The VH and VL of this antibody Fv together covered a mostly helical face of the target, a patch that mixed exposed aromatic rings with acidic and basic side chains and was edged by loops and a strand. The target was a DNA binding domain protein of the excisionase family from Sporomusaceae. Every structure here was predicted, and every change in binding was a model's estimate made from those structures; nothing was measured.

Target sequence: MTCKCGIDLTPKAKFCPECGTPAPKPEPLKESKIEEILTTYEAAEFLKISRWKIYDLIRKKQIPFKEVGTQKRFVKARLIEWMQV

Starting design: VH: EVQLVESGGGVVQPGRSLRLSCAASGFTDNSLEMHWVRQAPGKGLEWVAVIEGSGSTTYYADSVKGRFTISRDNSKSTLYLQMNNLRAEDTAVYYCARGQRIYDSSSGSRTLGLLYWGQGTLVTVSS VL: QSVLTQPPSVSAAPGQKVTISCSGSSSNIGFTDVSWYQQLPGTAPKLLIYDDNKRLSGIPDRFSGSKSGTSATLGITGLQTGDEADYYCGTDDVSAKTWVFGGGTKLTVL

Co-folded model of the target and the binder:
């Protein structure tokens, strides 16, 4: 979360320590579960597309992913949300 | 318990055709990609082609495009390589290889593209 | 020629350590996950390392993988005569839309 004054707030912050403004109210937390993390191969299998298409989507920044070093990883729930748009 | 067995290799003259088969057994999931990889005598591995689980998407090495066709019959758990207009440079042991889901205690479930390999079938193209 | 460059051969005495390099580009090693394969004489290749640095179950911890930029390295410590084999790196190349192997490295244990 980021305050209107530009400093970063912890997810549990009630107020900004710099300006005293109430922290933005977070969205209700989803039930805590371990998110399934997919490799590029697994994401392609899940989406039923070729991995070459997923590489293209990565390069065009048209698919949600995270980089961990040189590796690319996908949160399955984020892919499901992405497919619904 | 899982097994890949290639067949269909042999000696042929340049310009002729061969069809290779790879029978897969013991696998519980037929949705994973399959590959052909070849190795000329005394040389390194050369990737040839891949077909994805549905059978609708294929990719080929430049050296075989237009001459080789990869296909699969999931009802028979069998991978094929149709090799047309064979050249001396196509002489090699041809391996099939298959993806698999594995469990890794440090990072959980993973899918690998080239985990299981057959023992290979020799194709010799010689006049 | 192979897209991924490996030294043709390496050698060391039993008990010693070797490293095998694999040089690629931003379209392969710099973009995708690297695997390493062992091919014992007269046999099919066997996967050792996947996802750059993870050992397949049953592979001894004296085998290790690492990657920096567009280069990957296989490390083997405590060499045994049974490690004498050809070793290959492999990964996807996103520009060519192919899997690619390195040219292979023959390990001799003297």

Residues are numbered sequentially along each chain. At the outset, VL F31 lay against target Y55, I58, R59 and K72, and VL D92 paired with target R51 while also touching W52 and Y55. VH E33 formed a salt bridge with target R51, VH R101 formed one with E45, and VH Y59 rested on W52. This starting design was the first working design.

### Design 1: VH T111→H and VL K97→Y

The design carrying VH T111→H and VL K97→Y was scored against the working design, and its binding was predicted to be equivalent. The working design was kept. In CDR-H3, T111 had bonded to target E42 through its backbone and to E45; H111 kept only the E45 contacts. In CDR-L3, K97 had rested on target W52, whereas Y97 covered W52 and D56 and hydrogen-bonded to D56. The tyrosine's added contacts may have offset the loss at E42.

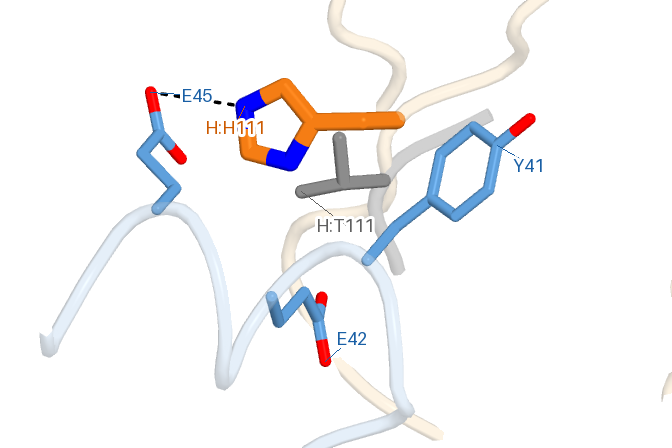
VH T111→H beside target Y41, E42 and E45, with the old side chain in gray, the new one in orange and target residues in blue. The close-ups each come from a single predicted structure, whose polar contacts are dashed; the text counts only contacts that most of the models share.

### Design 2: VL D52→H, V94→M and W99→I

When VL D52→H, V94→M and W99→I were introduced into the working design, predicted binding declined, and the edits were dropped. D52, in CDR-L2, had hydrogen-bonded to target T70 and Q71; H52 held no steady contact. In CDR-L3, M94 moved from target Y55 to I58, and I99 gained packing on W52. The binder also shifted, and VH T111 lost its bonds to E42 and E45. The lost polar contacts probably outweighed the new greasy one, though no single edit can be blamed.

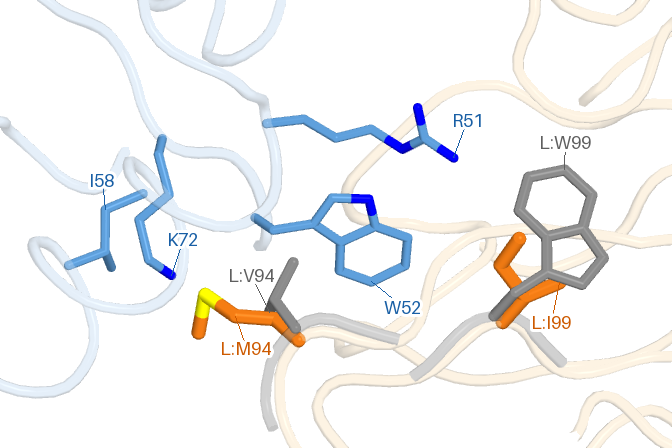
VL V94→M and W99→I near target R51, W52, I58 and K72, with the old binder laid onto the new pose.

### Design 3: VH L32→A, VL F31→K and VL T98→P

The thing to know about VH L32→A, VL F31→K and VL T98→P is that together they were predicted to weaken the interaction with the target severely. The working design stood. F31, in CDR-L1, had spread over target Y55, I58, R59 and K72. Lysine there gives up the aromatic ring and brings positive charge towards two basic residues, a likely liability. VH L32 and VL T98 had only grazed E45 and W52. The model could not place the edited binder with confidence, so its new contacts remain unknown.

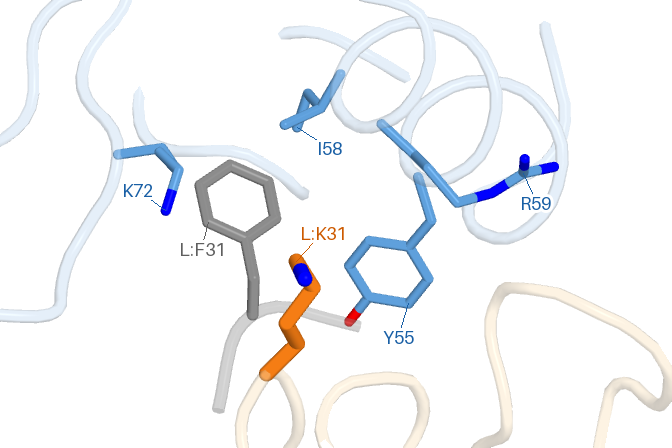
VL F31→K near target Y55, I58, R59 and K72.

### Design 4: VH T57→V, VL D33→L and VL K97→N

VH T57→V, VL D33→L and VL K97→N were evaluated together for their effect on binding, and the predicted call was unfavorable. None was carried forward. D33, in CDR-L1, had formed a salt bridge with target R73, which an uncharged leucine cannot do. K97 had rested on target W52, while T57, in CDR-H2, had made no steady contact. Loss of the charge pair is a plausible contributor, but the new placement was uncertain and the three edits were not separated.

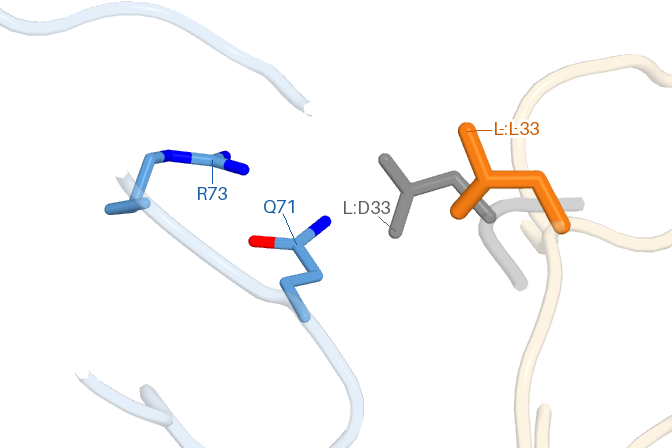
VL D33→L near target Q71 and R73.

### Design 5: VH S109→T, VL T32→V and VL K97→Y

The design with VH S109→T, VL T32→V and VL K97→Y was scored against the working design, and its binding was predicted to be better. It became the new working design. Y97 again covered target W52 and D56 and hydrogen-bonded to D56. V32 stayed against Y55, as T32 had, and T109 still only brushed E42. The pose shifted: VH T111 lost its bonds to E42 and E45, while the VL V94 backbone gained one to R59. Since K97→Y had brought no gain alongside T111→H, the tyrosine alone may not account for the improvement.

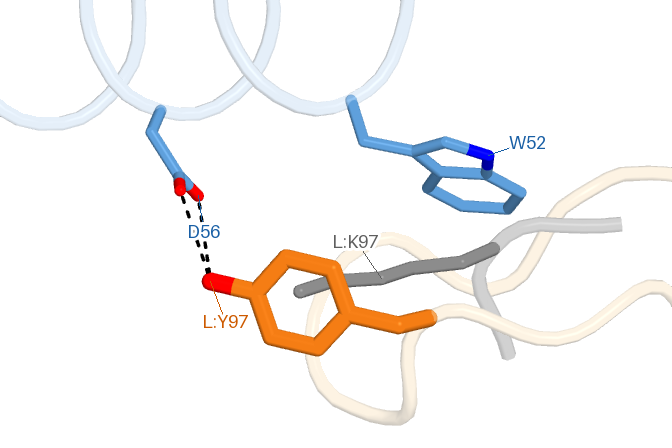
VL K97→Y near target W52 and D56.

### Design 6: VH T57→E and R110→S

When VH T57→E and R110→S were introduced into the working design, predicted binding held steady, and neither was kept. E57, in CDR-H2, came only within glancing reach of target S50, where T57 had touched nothing steadily. In CDR-H3, R110 had lain against target Y41; the much smaller S110 made no steady contact. Neighbors took over that ring, with R101 hydrogen-bonding to Y41 and T109 packing on it, which may explain why little was lost.

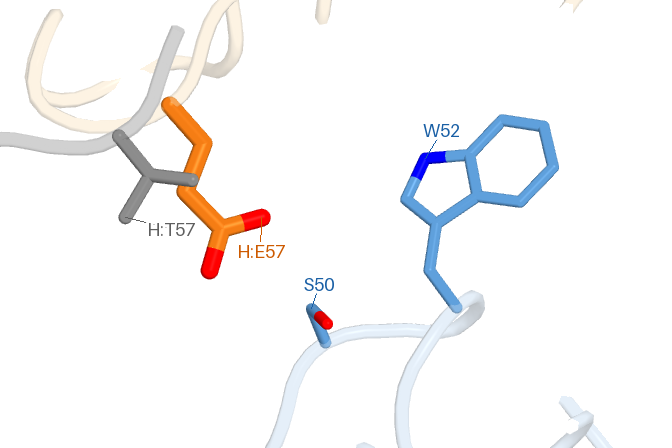
VH T57→E near target S50 and W52.

### Design 7: VH E52→Q, VH R101→H and VL S95→Q

The thing to know about VH E52→Q, VH R101→H and VL S95→Q is that together they were predicted to weaken the interaction with the target. The working design was unchanged. Q52, in CDR-H2, gained packing on target E45 and a side-chain hydrogen bond to the backbone of I49. R101, in CDR-H3, had formed a salt bridge with E45; H101 packed on E42 instead. VL Q95 brushed R59 just as S95 had. Losing the charge pair may have mattered, but the pose also shifted and the edits were not isolated.

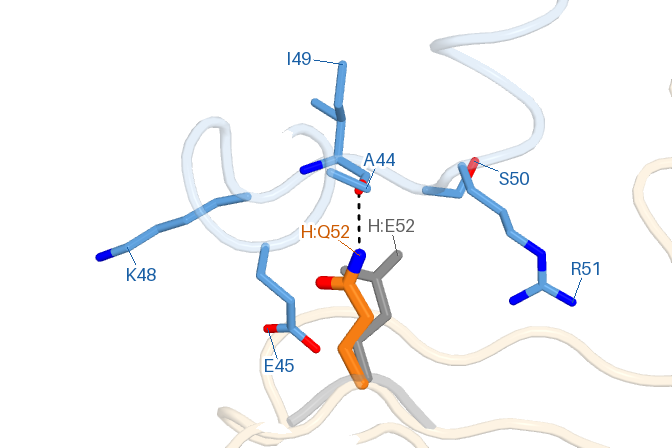
VH E52→Q near target A44, E45, K48, I49, S50 and R51, with the old binder laid onto the new pose.

### Design 8: VH R101→Q, VH S106→T and VL V94→I

VH R101→Q, VH S106→T and VL V94→I were evaluated together for their effect on binding, and the predicted call was strongly unfavorable. All three were set aside. Glutamine is polar but uncharged, so it could not replace R101's salt bridge with target E45. VL V94 had packed on Y55 and R59, with a backbone hydrogen bond to R59, and isoleucine is bulkier. VH S106 had no steady contact. With no trustworthy placement for the edited binder, the contacts cannot say which change did the damage.

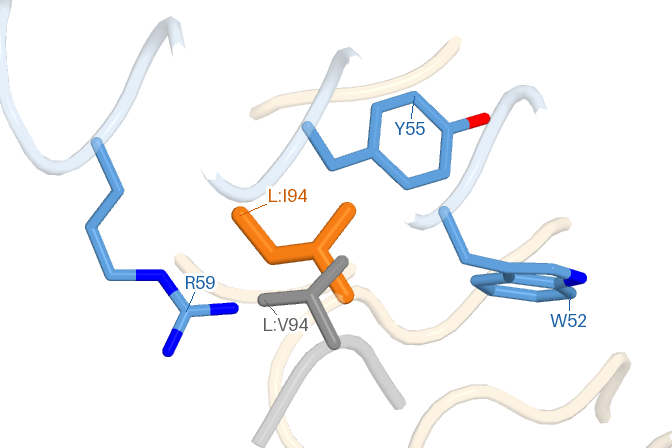
VL V94→I near target W52, Y55 and R59.

### Design 9: VH R101→M, S107→Q and G108→K

The design with VH R101→M, S107→Q and G108→K, all in CDR-H3, was scored against the working design, and its binding was predicted to be equivalent. The working design was retained. M101 lost the salt bridge with target E45 and held no steady contact. S107 and G108 had merely skimmed T39 and E42, and their replacements touched nothing steadily. The loop moved, however, and VH L112 now packed on Y41 and R51. That new packing may have compensated for the lost charge pair.

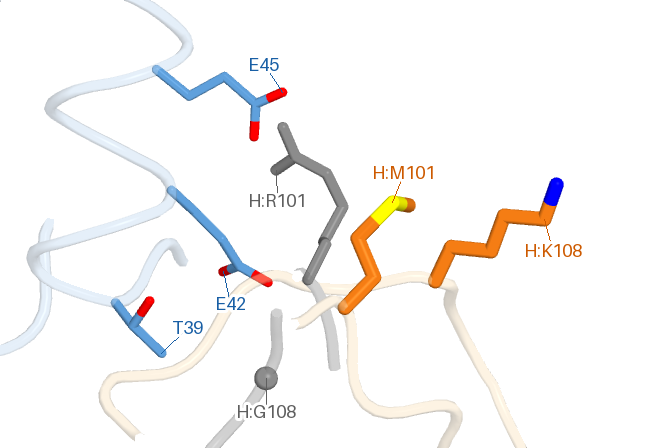
VH R101→M and G108→K near target T39, E42 and E45.

### Design 10: VH T57→E and VL T98→Q

When VH T57→E and VL T98→Q were introduced into the working design, predicted binding improved, and both were carried forward. E57 now hydrogen-bonded to target S50, where T57 had made no steady contact. Q98, in CDR-L3, grazed W52 much as T98 had. The new polar contact at S50 is the likeliest visible reason, but T57→E had brought no gain alongside R110→S, and the two edits here were not tested apart.

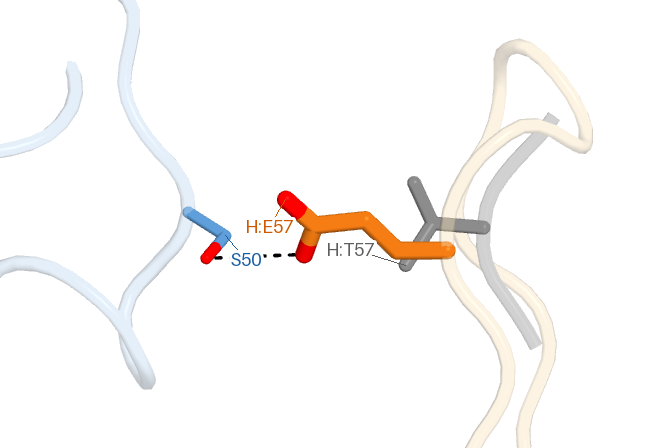
VH T57→E near target S50.

### Design 11: VH R110→S and L114→I

The thing to know about VH R110→S and L114→I is that together they were predicted to strengthen the interaction with the target. This became the new working design. R110 had packed on target Y41. S110 instead packed on E42, and its backbone hydrogen-bonded to T39 and E42. The loop shifted, bringing R101 and L112 onto Y41 and T109 onto T39, while VL D33 lost its contacts with Y41. A small residue at 110 may have let CDR-H3 sit closer. Position 114 touched nothing steadily before or after, so its share is unclear.

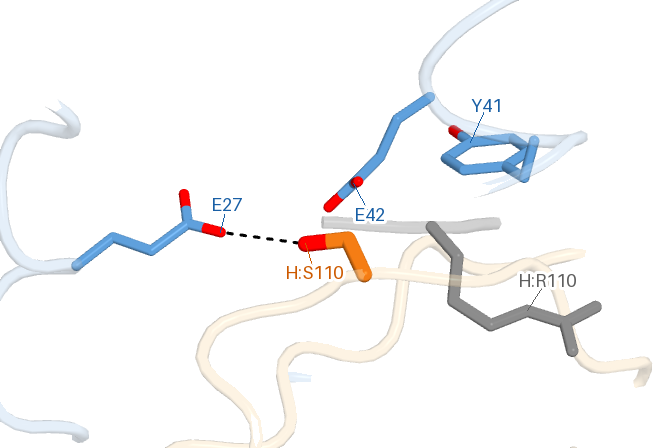
VH R110→S near target E27, Y41 and E42, with the old binder laid onto the new pose.

### Design 12: VH G108→W, T111→S and L112→M

VH G108→W, T111→S and L112→M were evaluated together for their effect on binding, and the predicted call was neutral. The working design was left as it was. M112 packed on target Y41 just as L112 had, which fits two flexible, nonpolar side chains of similar size. W108 did no more than brush E42, despite being far larger than glycine, and S111 skimmed Y41 as T111 had.

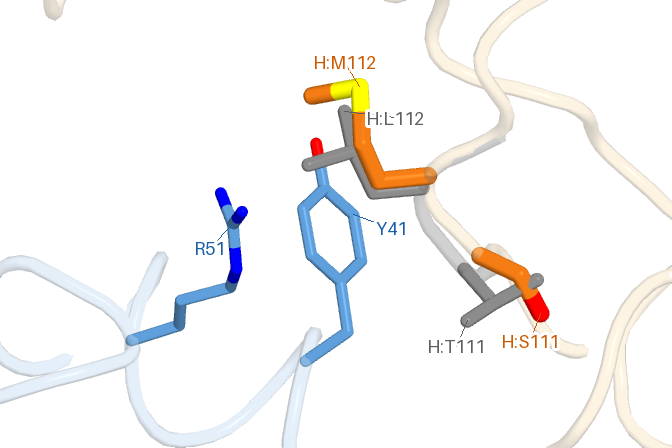
VH T111→S and L112→M near target Y41 and R51.

### Design 13: VH S110→H and VL D93→V

The design with VH S110→H and VL D93→V was scored against the working design, and its binding was predicted to be worse. Neither edit was kept. H110 packed on target Y41, but the S110 backbone bonds to T39 and E42 disappeared. As the loop shifted, R101 and L112 left Y41 and T109 left T39. The bulkier histidine probably displaced its neighbors. V93, in CDR-L3, lost only a passing contact with W52, though its part was not isolated.

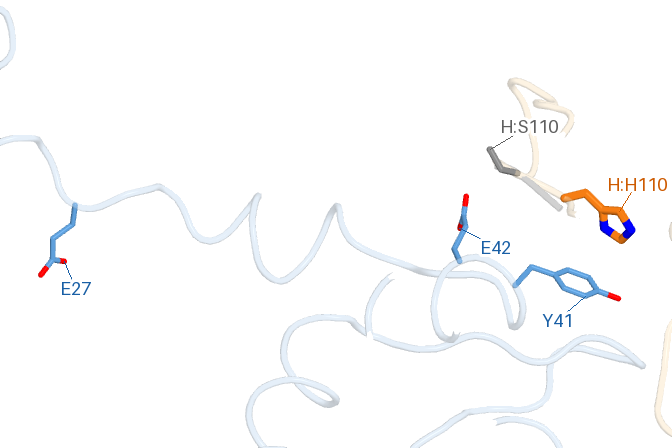
VH S110→H near target E27, Y41 and E42.

### Design 14: VH F27→Y and Q100→Y

When VH F27→Y and Q100→Y were introduced into the working design, predicted binding declined, and the edits were discarded. Neither position, one in CDR-H1 and the other in CDR-H3, touched the target steadily before or after. The binder nevertheless shifted: T109 moved from target T39 to E42, R101 lost its packing on Y41, and the S110 backbone lost its bond to T39. The effect was therefore probably indirect, and the contacts do not show which tyrosine caused it.

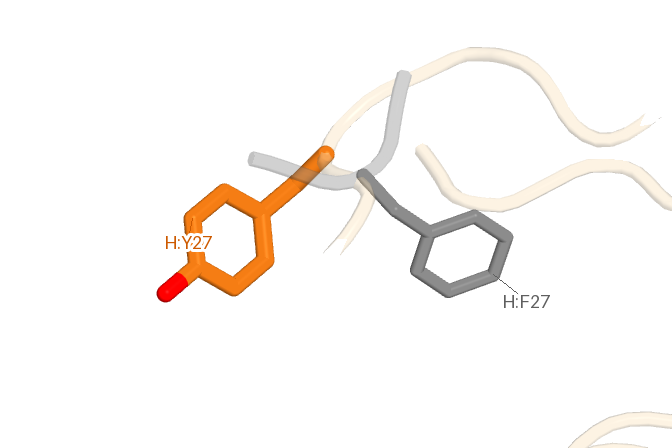
VH F27→Y, with the old binder laid onto the new pose and no target residue close enough to be drawn.

### Design 15: VH R101→V and VL D92→L

The thing to know about VH R101→V and VL D92→L is that together they were predicted to weaken the interaction with the target severely. The working design remained in place. V101 still packed on target Y41 but lost the salt bridge with E45. L92, in CDR-L3, kept W52 but lost the salt bridge with R51 and the hydrogen bond to Y55. Nonpolar side chains cannot replace those charge pairs, and losing both at once is a likely cause. New packing by VH L32, W47 and V50 did not make up the difference.

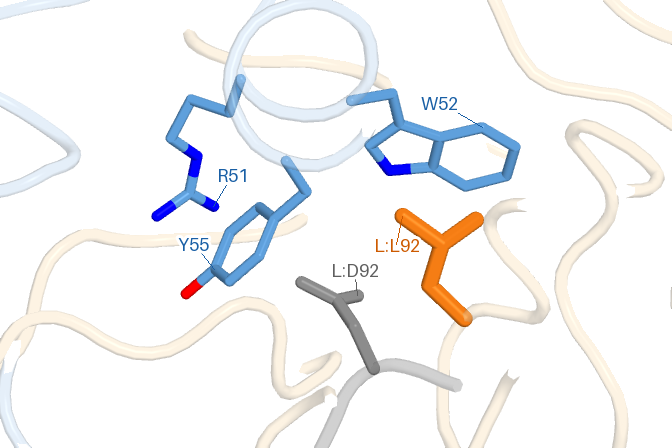
VL D92→L near target R51, W52 and Y55.

### Design 16: VH G26→F and F27→Y

VH G26→F and F27→Y, neighbors in CDR-H1, were evaluated for their effect on binding, and the predicted call was neutral. Neither was adopted. F26 reached a fresh part of the target, packing on I7 and E18, while Y27 only brushed I7. The extra contact brought no predicted benefit, for reasons the contacts do not show. Because F27→Y was tolerated here, Q100→Y looks the likelier source of the earlier decline, though that remains an inference.

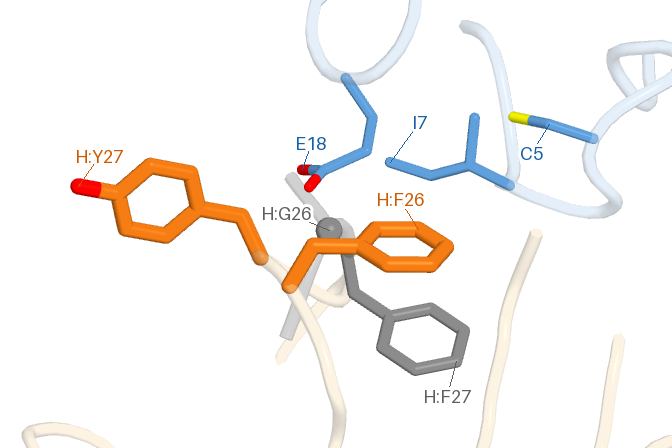
VH G26→F and F27→Y near target C5, I7 and E18.

### Design 17: VL V32→T and S95→T

The design with VL V32→T and S95→T was scored against the working design, and its binding was predicted to be equivalent. The working design was kept. T32, which restored the starting residue, packed on target Y55 just as V32 had. T95 grazed R59 as S95 had. Valine and threonine are similar in size, which probably explains why either suited the edge of the Y55 ring.

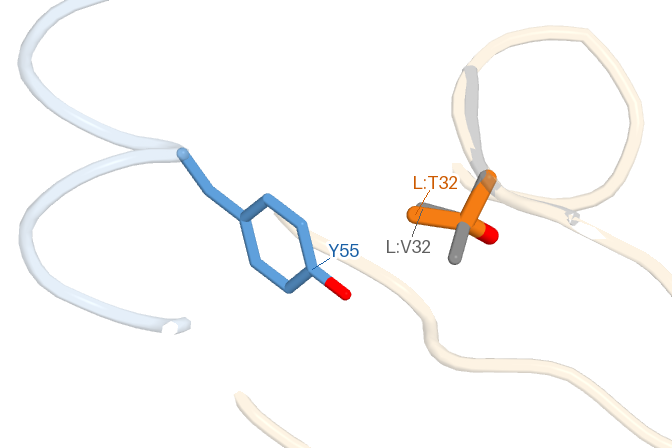
VL V32→T near target Y55.

### Design 18: VH Y103→V and L115→Y

When VH Y103→V and L115→Y were introduced into the working design, predicted binding declined, and the edits were not carried forward. Both positions lie in CDR-H3, and neither touched the target steadily before or after. The pose shifted, though: R101 lost its packing on target Y41, T109 left T39, and the S110 backbone lost its bond to T39. E57 gained a salt bridge with K53, evidently without compensating. The edits may have disturbed the loop's shape, but the contacts cannot confirm it.

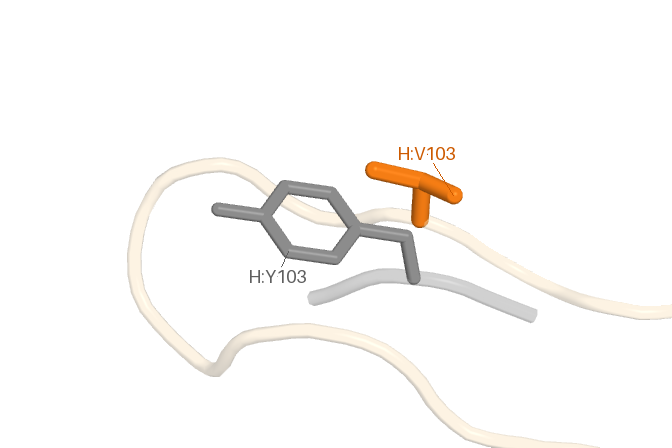
VH Y103→V, with the old binder laid onto the new pose and no target residue close enough to be drawn.

### The final design

The best design overall was the one reached with VH R110→S and L114→I. It also carried VH T57→E and S109→T, with VL T32→V, K97→Y and T98→Q. Its binding was predicted to be far better than that of the starting design, and its modelled interface was confident.

Final design: VH: EVQLVESGGGVVQPGRSLRLSCAASGFTDNSLEMHWVRQAPGKGLEWVAVIEGSGSETYYADSVKGRFTISRDNSKSTLYLQMNNLRAEDTAVYYCARGQRIYDSSSGTSTLGILYWGQGTLVTVSS VL: QSVLTQPPSVSAAPGQKVTISCSGSSSNIGFVDVSWYQQLPGTAPKLLIYDDNKRLSGIPDRFSGSKSGTSATLGITGLQTGDEADYYCGTDDVSAYQWVFGGGTKLTVL

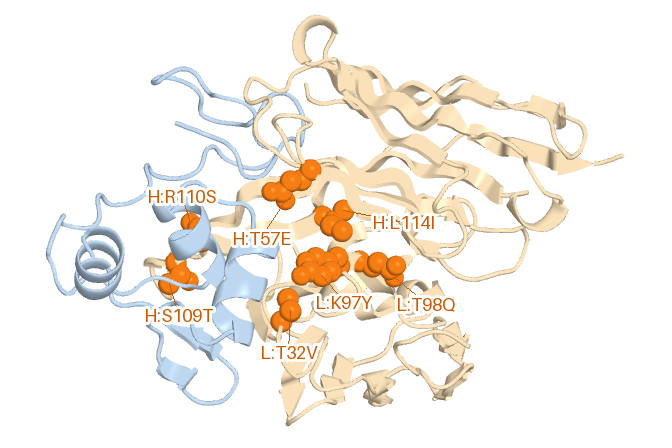
The whole final complex, with the target in pale blue, the binder in pale orange and the side chains that differ from the start shown as orange spheres.

### What this target wants from a binder

The predictions favored a VL that meets the target's aromatic and basic patch with matching chemistry. Position 31 called for a broad aromatic such as F31 over Y55, I58, R59 and K72; the design with lysine there fared far worse. Position 92 favored an acid, which could pair with R51 and bond to Y55. Position 97 suited tyrosine, which reached W52 and D56, although its benefit was never isolated. Position 32 accepted valine or threonine. At 94, valine was the safest choice, since designs with methionine or isoleucine lost ground, always alongside other edits.

On VH, E33 supplied an acid for R51 and Y59 an aromatic for W52; neither was varied. A polar, acidic side chain at 57 could reach S50, but its gain appeared in only one of two combinations. Position 101 generally favored arginine, opposite E45 and beside Y41. Designs with histidine, glutamine or valine there were predicted to be worse, yet one with methionine held level, so the salt bridge appears useful rather than indispensable. At 110, small serine looked better than bulky arginine or histidine, while 112 accepted leucine or methionine against Y41.

The predictions advised against positive charge at VL 31, against removing the charges at VH 101 and VL 92 together, and against bulk at VH 110. They also urged caution at CDR-H3 positions that never touch the target, such as 100, 103 and 115, because designs edited there lost predicted binding as the loop shifted.